Student: How does a small helical binder hold a site that mixes exposed aromatic rings with serines, threonines and charged groups? The rings need cover from water, while any polar group that gets buried needs a partner. The target is a phosphotransferase system EIIB component type 2/3 domain-containing protein from Bacillota, possibly just one domain of it.

Target sequence: MKILVFSGTSDSKAAKITKDMLAECKKRGMNHIEAVTANMFTTDLKQLEESHNPDIILRLSTKTLDTARPVIDGMPLVYAFMGPAKVYDEIQKYYHE

Starting minibinder, 67 residues: SPQVRRAKRLFEKDIRKTAKILFKIAREAGSKALAEQVDRQLKQDIKGRLADMAKLEAELQRRARLN

A model of the two together, with the target as the first chain:
């Protein structure tokens, strides 16, 4: 499964979130996840979708996205008090081997 | 740089909306400690985003001097 991490936070924070997300997914038995991380303010979503063909988009912002692909609210990964567990529960709904 | 100014405007709009949502959660929880955590985390996020914009602007200016 390929995840586009489409981020409104800083590039360094988005990279750490991506790394930690992949590690947590592996712990939960999701062993076949790939991720691409992009800054939403300096990249084009349609171009990223064409280039990478992601299965889902993990949104690290509050912006509504214009896409036909599934979007998961990743804000609890940016601000952990919001409960990051529910983000992983949502990822797992789309995951299949 | 018009590219950097556009990105910064979009980032500022996003961070204002984010702040409203996070502080609403803290107010509804009645938690002064959570509000202070939100403030600290928002300030760190803003600082990181501004650093990204400064890097982009410096890179664009560097390329302009080489041409």
């Amino acid at each position: 499964m390929k995840i586009l991490v489409f981020s409104g936070t800083s590039d360094s924070k988005a990279a750490k979130i991506t790394k930690d997300m992949l590690a947590e997914c592996k712990k939960r038995g999701m062993n076949h996840i790939e991720a691409v991380t992009a800054n939403m303010f300096t990249t084009d979503l349609k171009q990223l979708e064409e280039s990478h063909n992601p299965d889902i988009i993990l949104r690290l912002s509050t912006k509504t996205l214009d896409t036909a692909r599934p979007v998961i609210d990743g804000m609890p990964l940016v601000y952990a008090f919001m409960g990051p567990a529910k983000v992983y529960d949502e990822i797992q709904k789309y995951y299949h081997e | 740089s018009p590219q950097v100014r556009r990105a910064k405007r979009l980032f500022e709009k996003d961070i204002r909306k984010t702040a409203k949502i996070l502080f609403k959660i803290a107010r509804e929880a009645g938690s002064k400690a959570l509000a202070e955590q939100v403030d600290r985390q928002l300030k760190q996020d803003i600082k990181g985003r501004l650093a990204d914009m400064a890097k982009l602007e410096a890179e664009l200016q560097r390329r302009a001097r080489l041409n």

Tutor: The starting design uses two helices. Helix 1 lies against target Phe41 and Thr62, both helices meet target Tyr79 and Phe81, and helix 2 also reaches the target stretch from Gly8 to Asp11. All structures and outcomes here are computed predictions, with no binding measurements behind them.

Student: Call the best design so far the incumbent, and compare each trial with it. Is G48D a favourable mutation for binding?

Tutor: Yes, it is predicted to be favourable, and it enters the incumbent. On binder helix 2, Gly48 only grazes target Ser10, as does the aspartate. Nearby, binder Asp45 gains a salt bridge with target Lys13 and contact with target Tyr79, while losing its hydrogen bond to target Thr9. The benefit may come from that rearrangement, or from replacing a flexible glycine within a helix.

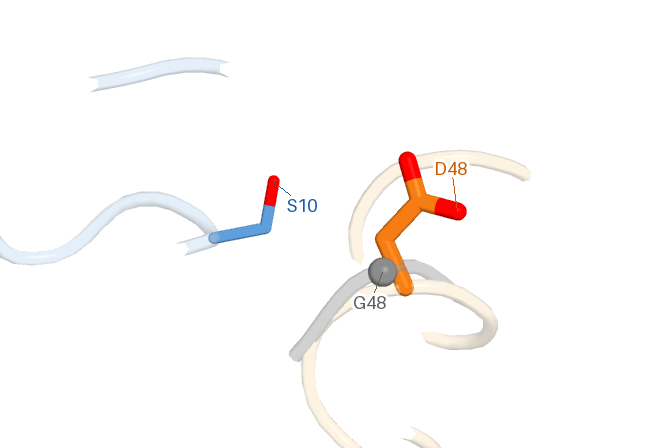
G48D beside target Ser10, with the old side chain in gray, the new one in orange and the target in blue. Throughout, dashed lines are the polar contacts of just the one model drawn; the description keeps to bonds found in a majority of the models.

Student: Does R49F compromise binding relative to the incumbent?

Tutor: No, it is a predicted improvement and is carried forward. Binder Arg49, on helix 2, hydrogen-bonds to the backbone of target Gly8 and rests against target Thr9. Phenylalanine instead meets target Phe41. Elsewhere, binder Asp14 gains a hydrogen bond to target Ser61, and binder Asp45 loses its packing against target Tyr79. A ring against a ring plausibly suits this spot better than a long, flexible, charged chain.

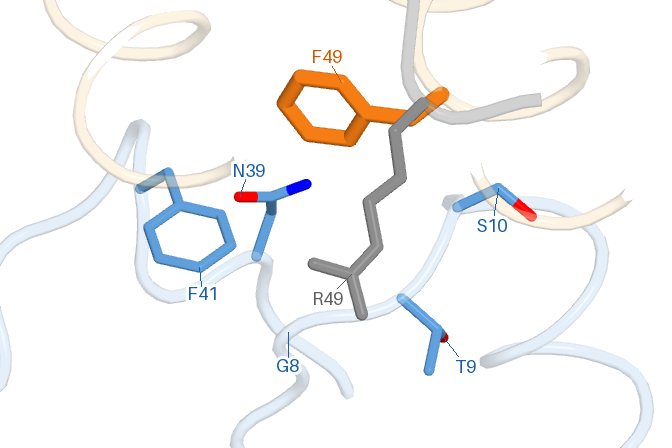
R49F with target Gly8, Thr9, Ser10, Asn39 and Phe41.

Student: Give a verdict on Q3E: tighter, looser or the same binding?

Tutor: The same, by prediction, so the incumbent stays. Binder Gln3, at the start of helix 1, only brushes target Thr42, and glutamate finds no lasting contact. There seems little to gain or lose at this edge.

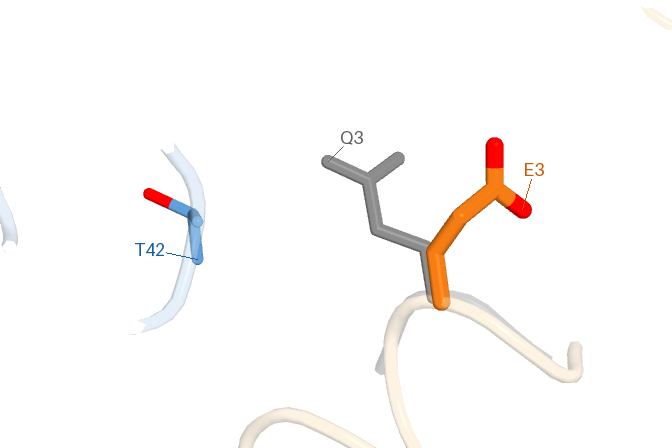
Q3E near target Thr42.

Student: Is the F11I variant predicted to improve on the incumbent?

Tutor: No, it is a step backward and is dropped. Binder Phe11, on helix 1, lies against target Phe41, and isoleucine keeps that contact. However, binder Ala7 loses touch with the same ring and binder Asp14 loses its bond to target Ser61, although binder Phe49 picks up target Thr9 and Ser10. A smaller, branched side chain probably seats the target ring less well than a broad aromatic face.

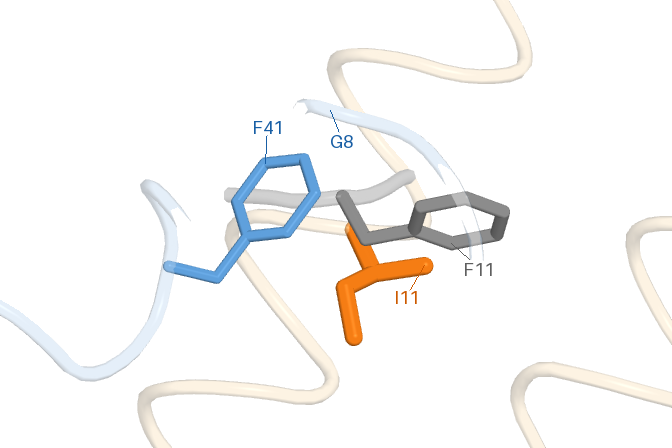
F11I with target Gly8 and Phe41.

Student: Tell me plainly whether D39T helps or harms binding.

Tutor: Neither, in the prediction, and the incumbent is unchanged. At this position on binder helix 2, neither aspartate nor threonine has a persistent target contact, which may be why removing the charge matters so little.

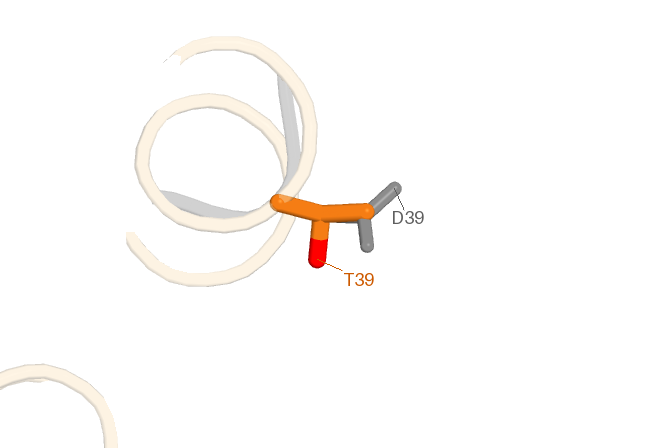
D39T, with no target residue close enough to be drawn.

Student: Would L22W make a stronger or a weaker candidate?

Tutor: A far weaker one, the prediction says, so it is discarded. Binder Leu22, on helix 1, nestles against target Tyr79 and Phe81. Tryptophan touches both and extends to target Met75 and Met82, so the contacts alone do not explain the drop. Its bulky, rigid rings may fit poorly in a space that suits leucine.

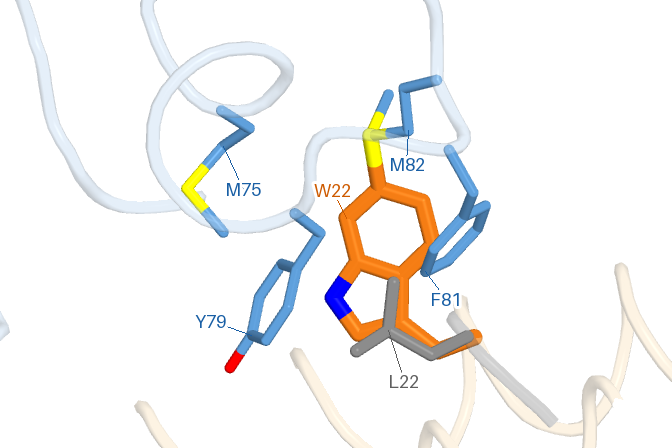
L22W among target Met75, Tyr79, Phe81 and Met82.

Student: Is Q41F a favourable change?

Tutor: It is predicted to be neutral and is not kept. Binder Gln41, on helix 2, leans on target Tyr79, while phenylalanine reaches both that residue and target Phe81. Placing a ring beside the target's rings does not automatically pay.

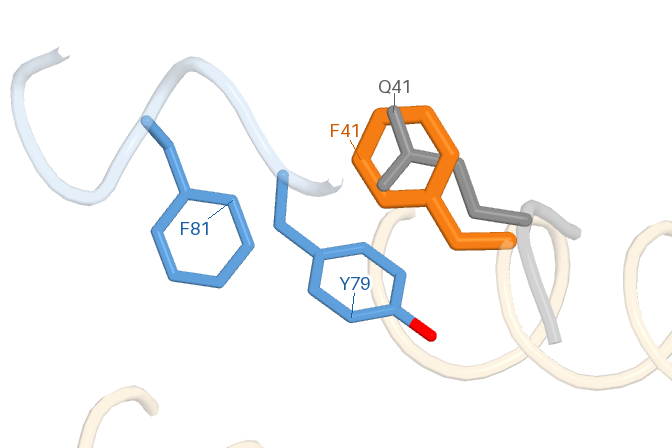
Q41F with target Tyr79 and Phe81.

Student: Does L22I compromise binding relative to the incumbent?

Tutor: Yes, predicted binding suffers, so binder Leu22 stays. Isoleucine retains target Tyr79 and Phe81 and adds target Met82. Binder Gln41 also gains a hydrogen bond to the backbone of target Val78, and binder Leu42 meets target Tyr79. Again, added contacts fail to account for the result. Since isoleucine is leucine's size but branches closer to the backbone, this trial and L22W together suggest that exact shape matters here.

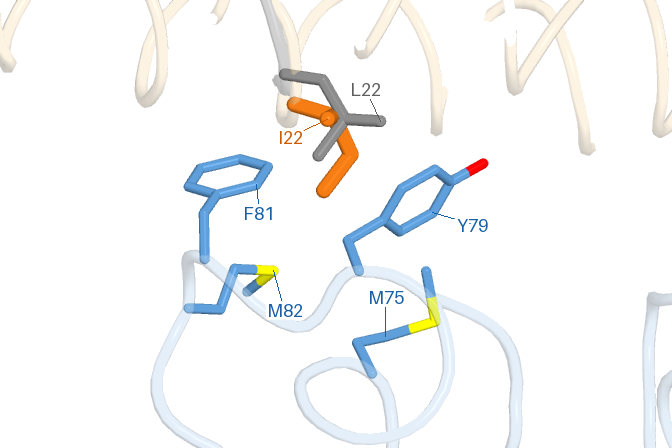
L22I among target Met75, Tyr79, Phe81 and Met82.

Student: What is the verdict on K17R: tighter, looser or the same?

Tutor: The same, as modelled, and the incumbent stands. In the incumbent, Lys17 on helix 1 rests against target Thr62, whereas arginine hydrogen-bonds to it. Either long, positively charged side chain appears adequate beside this polar loop.

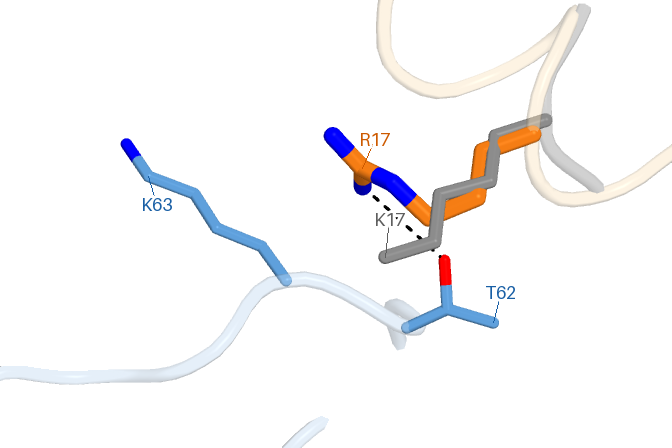
K17R with target Thr62 and Lys63.

Student: Is D45Q predicted to be an improvement?

Tutor: No, it is roughly equal and is not adopted. Binder Asp45, on helix 2, forms a salt bridge with target Lys13 and a hydrogen bond with target Tyr79. Glutamine keeps only the hydrogen bond. The salt bridge therefore looks dispensable, which also cautions against crediting it for the gain from G48D.

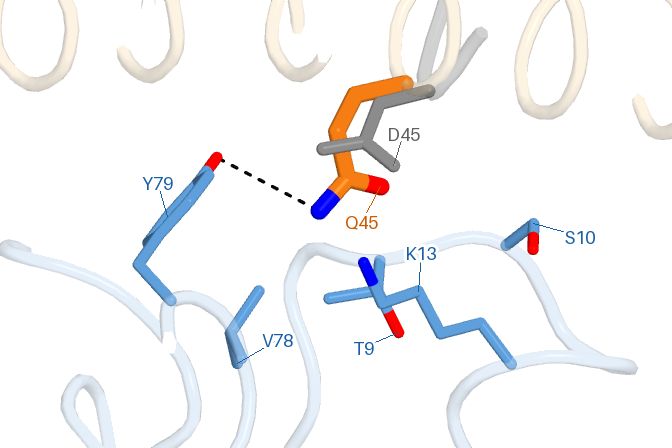
D45Q with target Thr9, Ser10, Lys13, Val78 and Tyr79.

Student: Does I25V help or harm binding?

Tutor: Neither, according to the prediction, so binder Ile25 remains. Both side chains reach from helix 1 to target Phe81, and the shorter valine apparently covers the ring well enough.

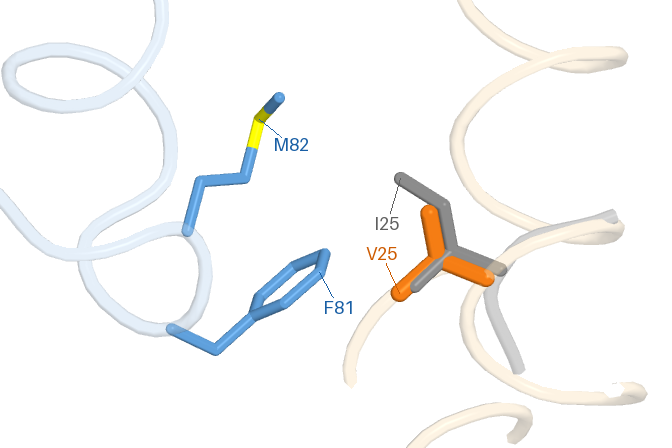
I25V with target Phe81 and Met82.

Student: Would F49H be a stronger or a weaker candidate?

Tutor: Neither; it is computed to be equivalent, and binder Phe49 stays. Histidine preserves the contact with target Phe41, which fits the idea that a flat ring is what serves here. The bond from binder Asp14 to target Ser61 disappears without evident cost, so it is unlikely to explain the R49F or F11I results by itself.

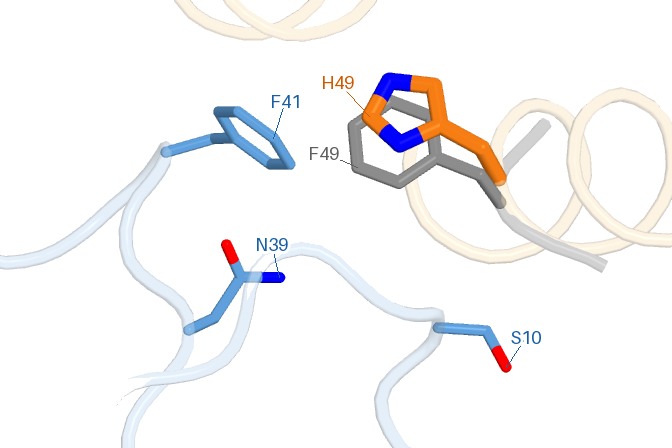
F49H with target Ser10, Asn39 and Phe41.

Student: Is F11N a favourable mutation?

Tutor: No, it is predicted to be strongly unfavourable and is rejected. Asparagine still touches target Phe41, as binder Phe11 does, but a small polar amide offers little nonpolar surface. With phenylalanine best, isoleucine worse and asparagine far worse, this position seems to need a large hydrophobic face.

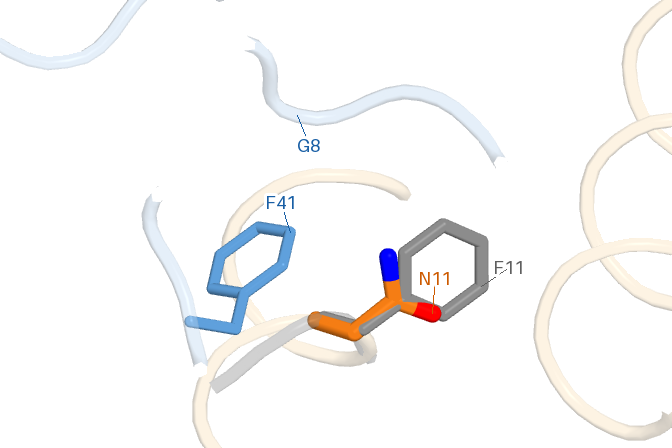
F11N with target Gly8 and Phe41.

Student: Does D52E compromise binding relative to the incumbent?

Tutor: No, predicted binding improves, and this becomes the incumbent. Binder Asp52, on helix 2, touches target Ser10 and Asp11 and hydrogen-bonds to the latter's backbone, despite their like charges. Glutamate keeps all that and adds hydrogen bonds to the backbone and side chain of target Ser12. Target Asp11 and Ser12 begin a helix, where free backbone NH groups often welcome a carboxylate, and the longer side chain probably reaches them better.

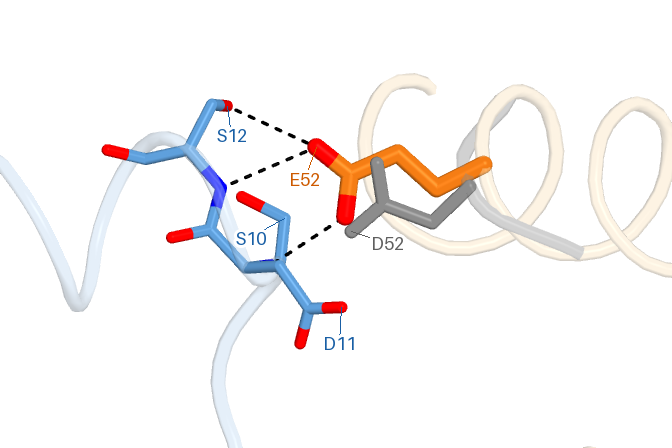
D52E with target Ser10, Asp11 and Ser12.

Student: Give a verdict on E52R: tighter, looser or the same?

Tutor: Far looser, by prediction, so binder Glu52 is retained. Arginine makes a salt bridge with target Asp11 but gives up the hydrogen bonds to target Asp11 and Ser12 and the contact with target Ser10. Helix 1 contacts change too: binder Asp14 switches its hydrogen bonding from target Ser61 to Thr62, binder Ile21 leaves that threonine, and binder Ile25 meets target Met82. Pairing opposite charges apparently cannot replace a carboxylate fitted to the start of the target helix.

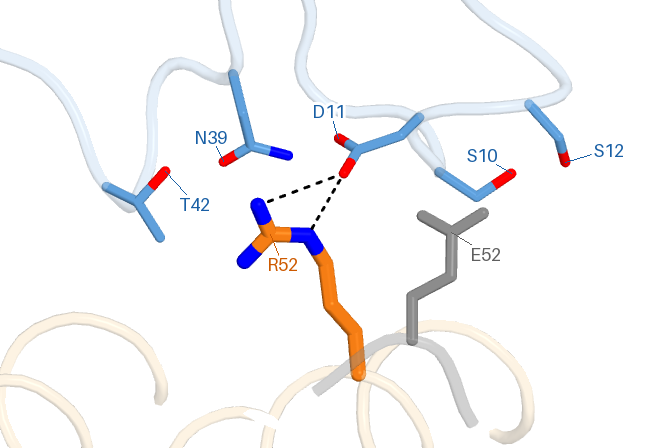
E52R with target Ser10, Asp11, Ser12, Asn39 and Thr42.

Student: Is Q41E predicted to improve on the incumbent?

Tutor: No, it is about equal, so binder Gln41 stays. Glutamate lies against target Tyr79 just as glutamine does. With amide, aromatic and acidic side chains faring alike, this position looks tolerant.

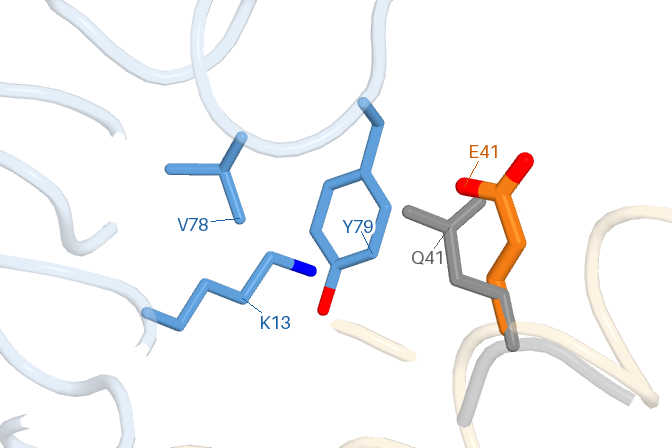
Q41E with target Lys13, Val78 and Tyr79.

Student: Which design is best overall?

Tutor: The one carrying G48D+R49F+D52E. It is predicted to be far better than the start, and its interface is modelled with confidence.

Final sequence: SPQVRRAKRLFEKDIRKTAKILFKIAREAGSKALAEQVDRQLKQDIKDFLAEMAKLEAELQRRARLN

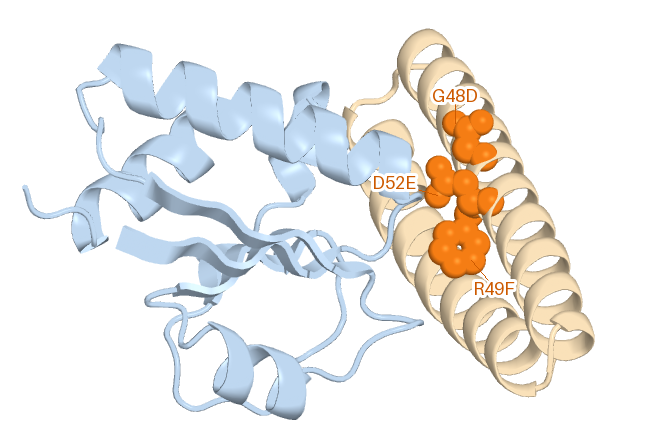
The whole final complex, with the target in pale blue, the binder in pale orange and the side chains of G48D+R49F+D52E as orange spheres.

Student: So what does this target want from a binder?

Tutor: The predictions favour well-fitted cover for its aromatic patches, together with an acidic anchor. Around target Phe41, that means phenylalanine at binder position 11 and a ring, phenylalanine or histidine, at 49. Against target Tyr79 and Phe81, it means leucine at binder position 22. For the helix beginning at target Asp11 and Ser12, it means a carboxylate at binder position 52, preferably glutamate. Aspartate is also favoured over glycine at binder position 48, probably for an indirect reason. Binder positions 3, 17, 25, 39, 41 and 45 accept the substitutions tried without benefit.

On the binder, the predictions argue against a smaller or polar residue at 11, extra bulk or branching near the backbone at 22, and arginine at 52, however inviting the neighbouring target aspartate looks.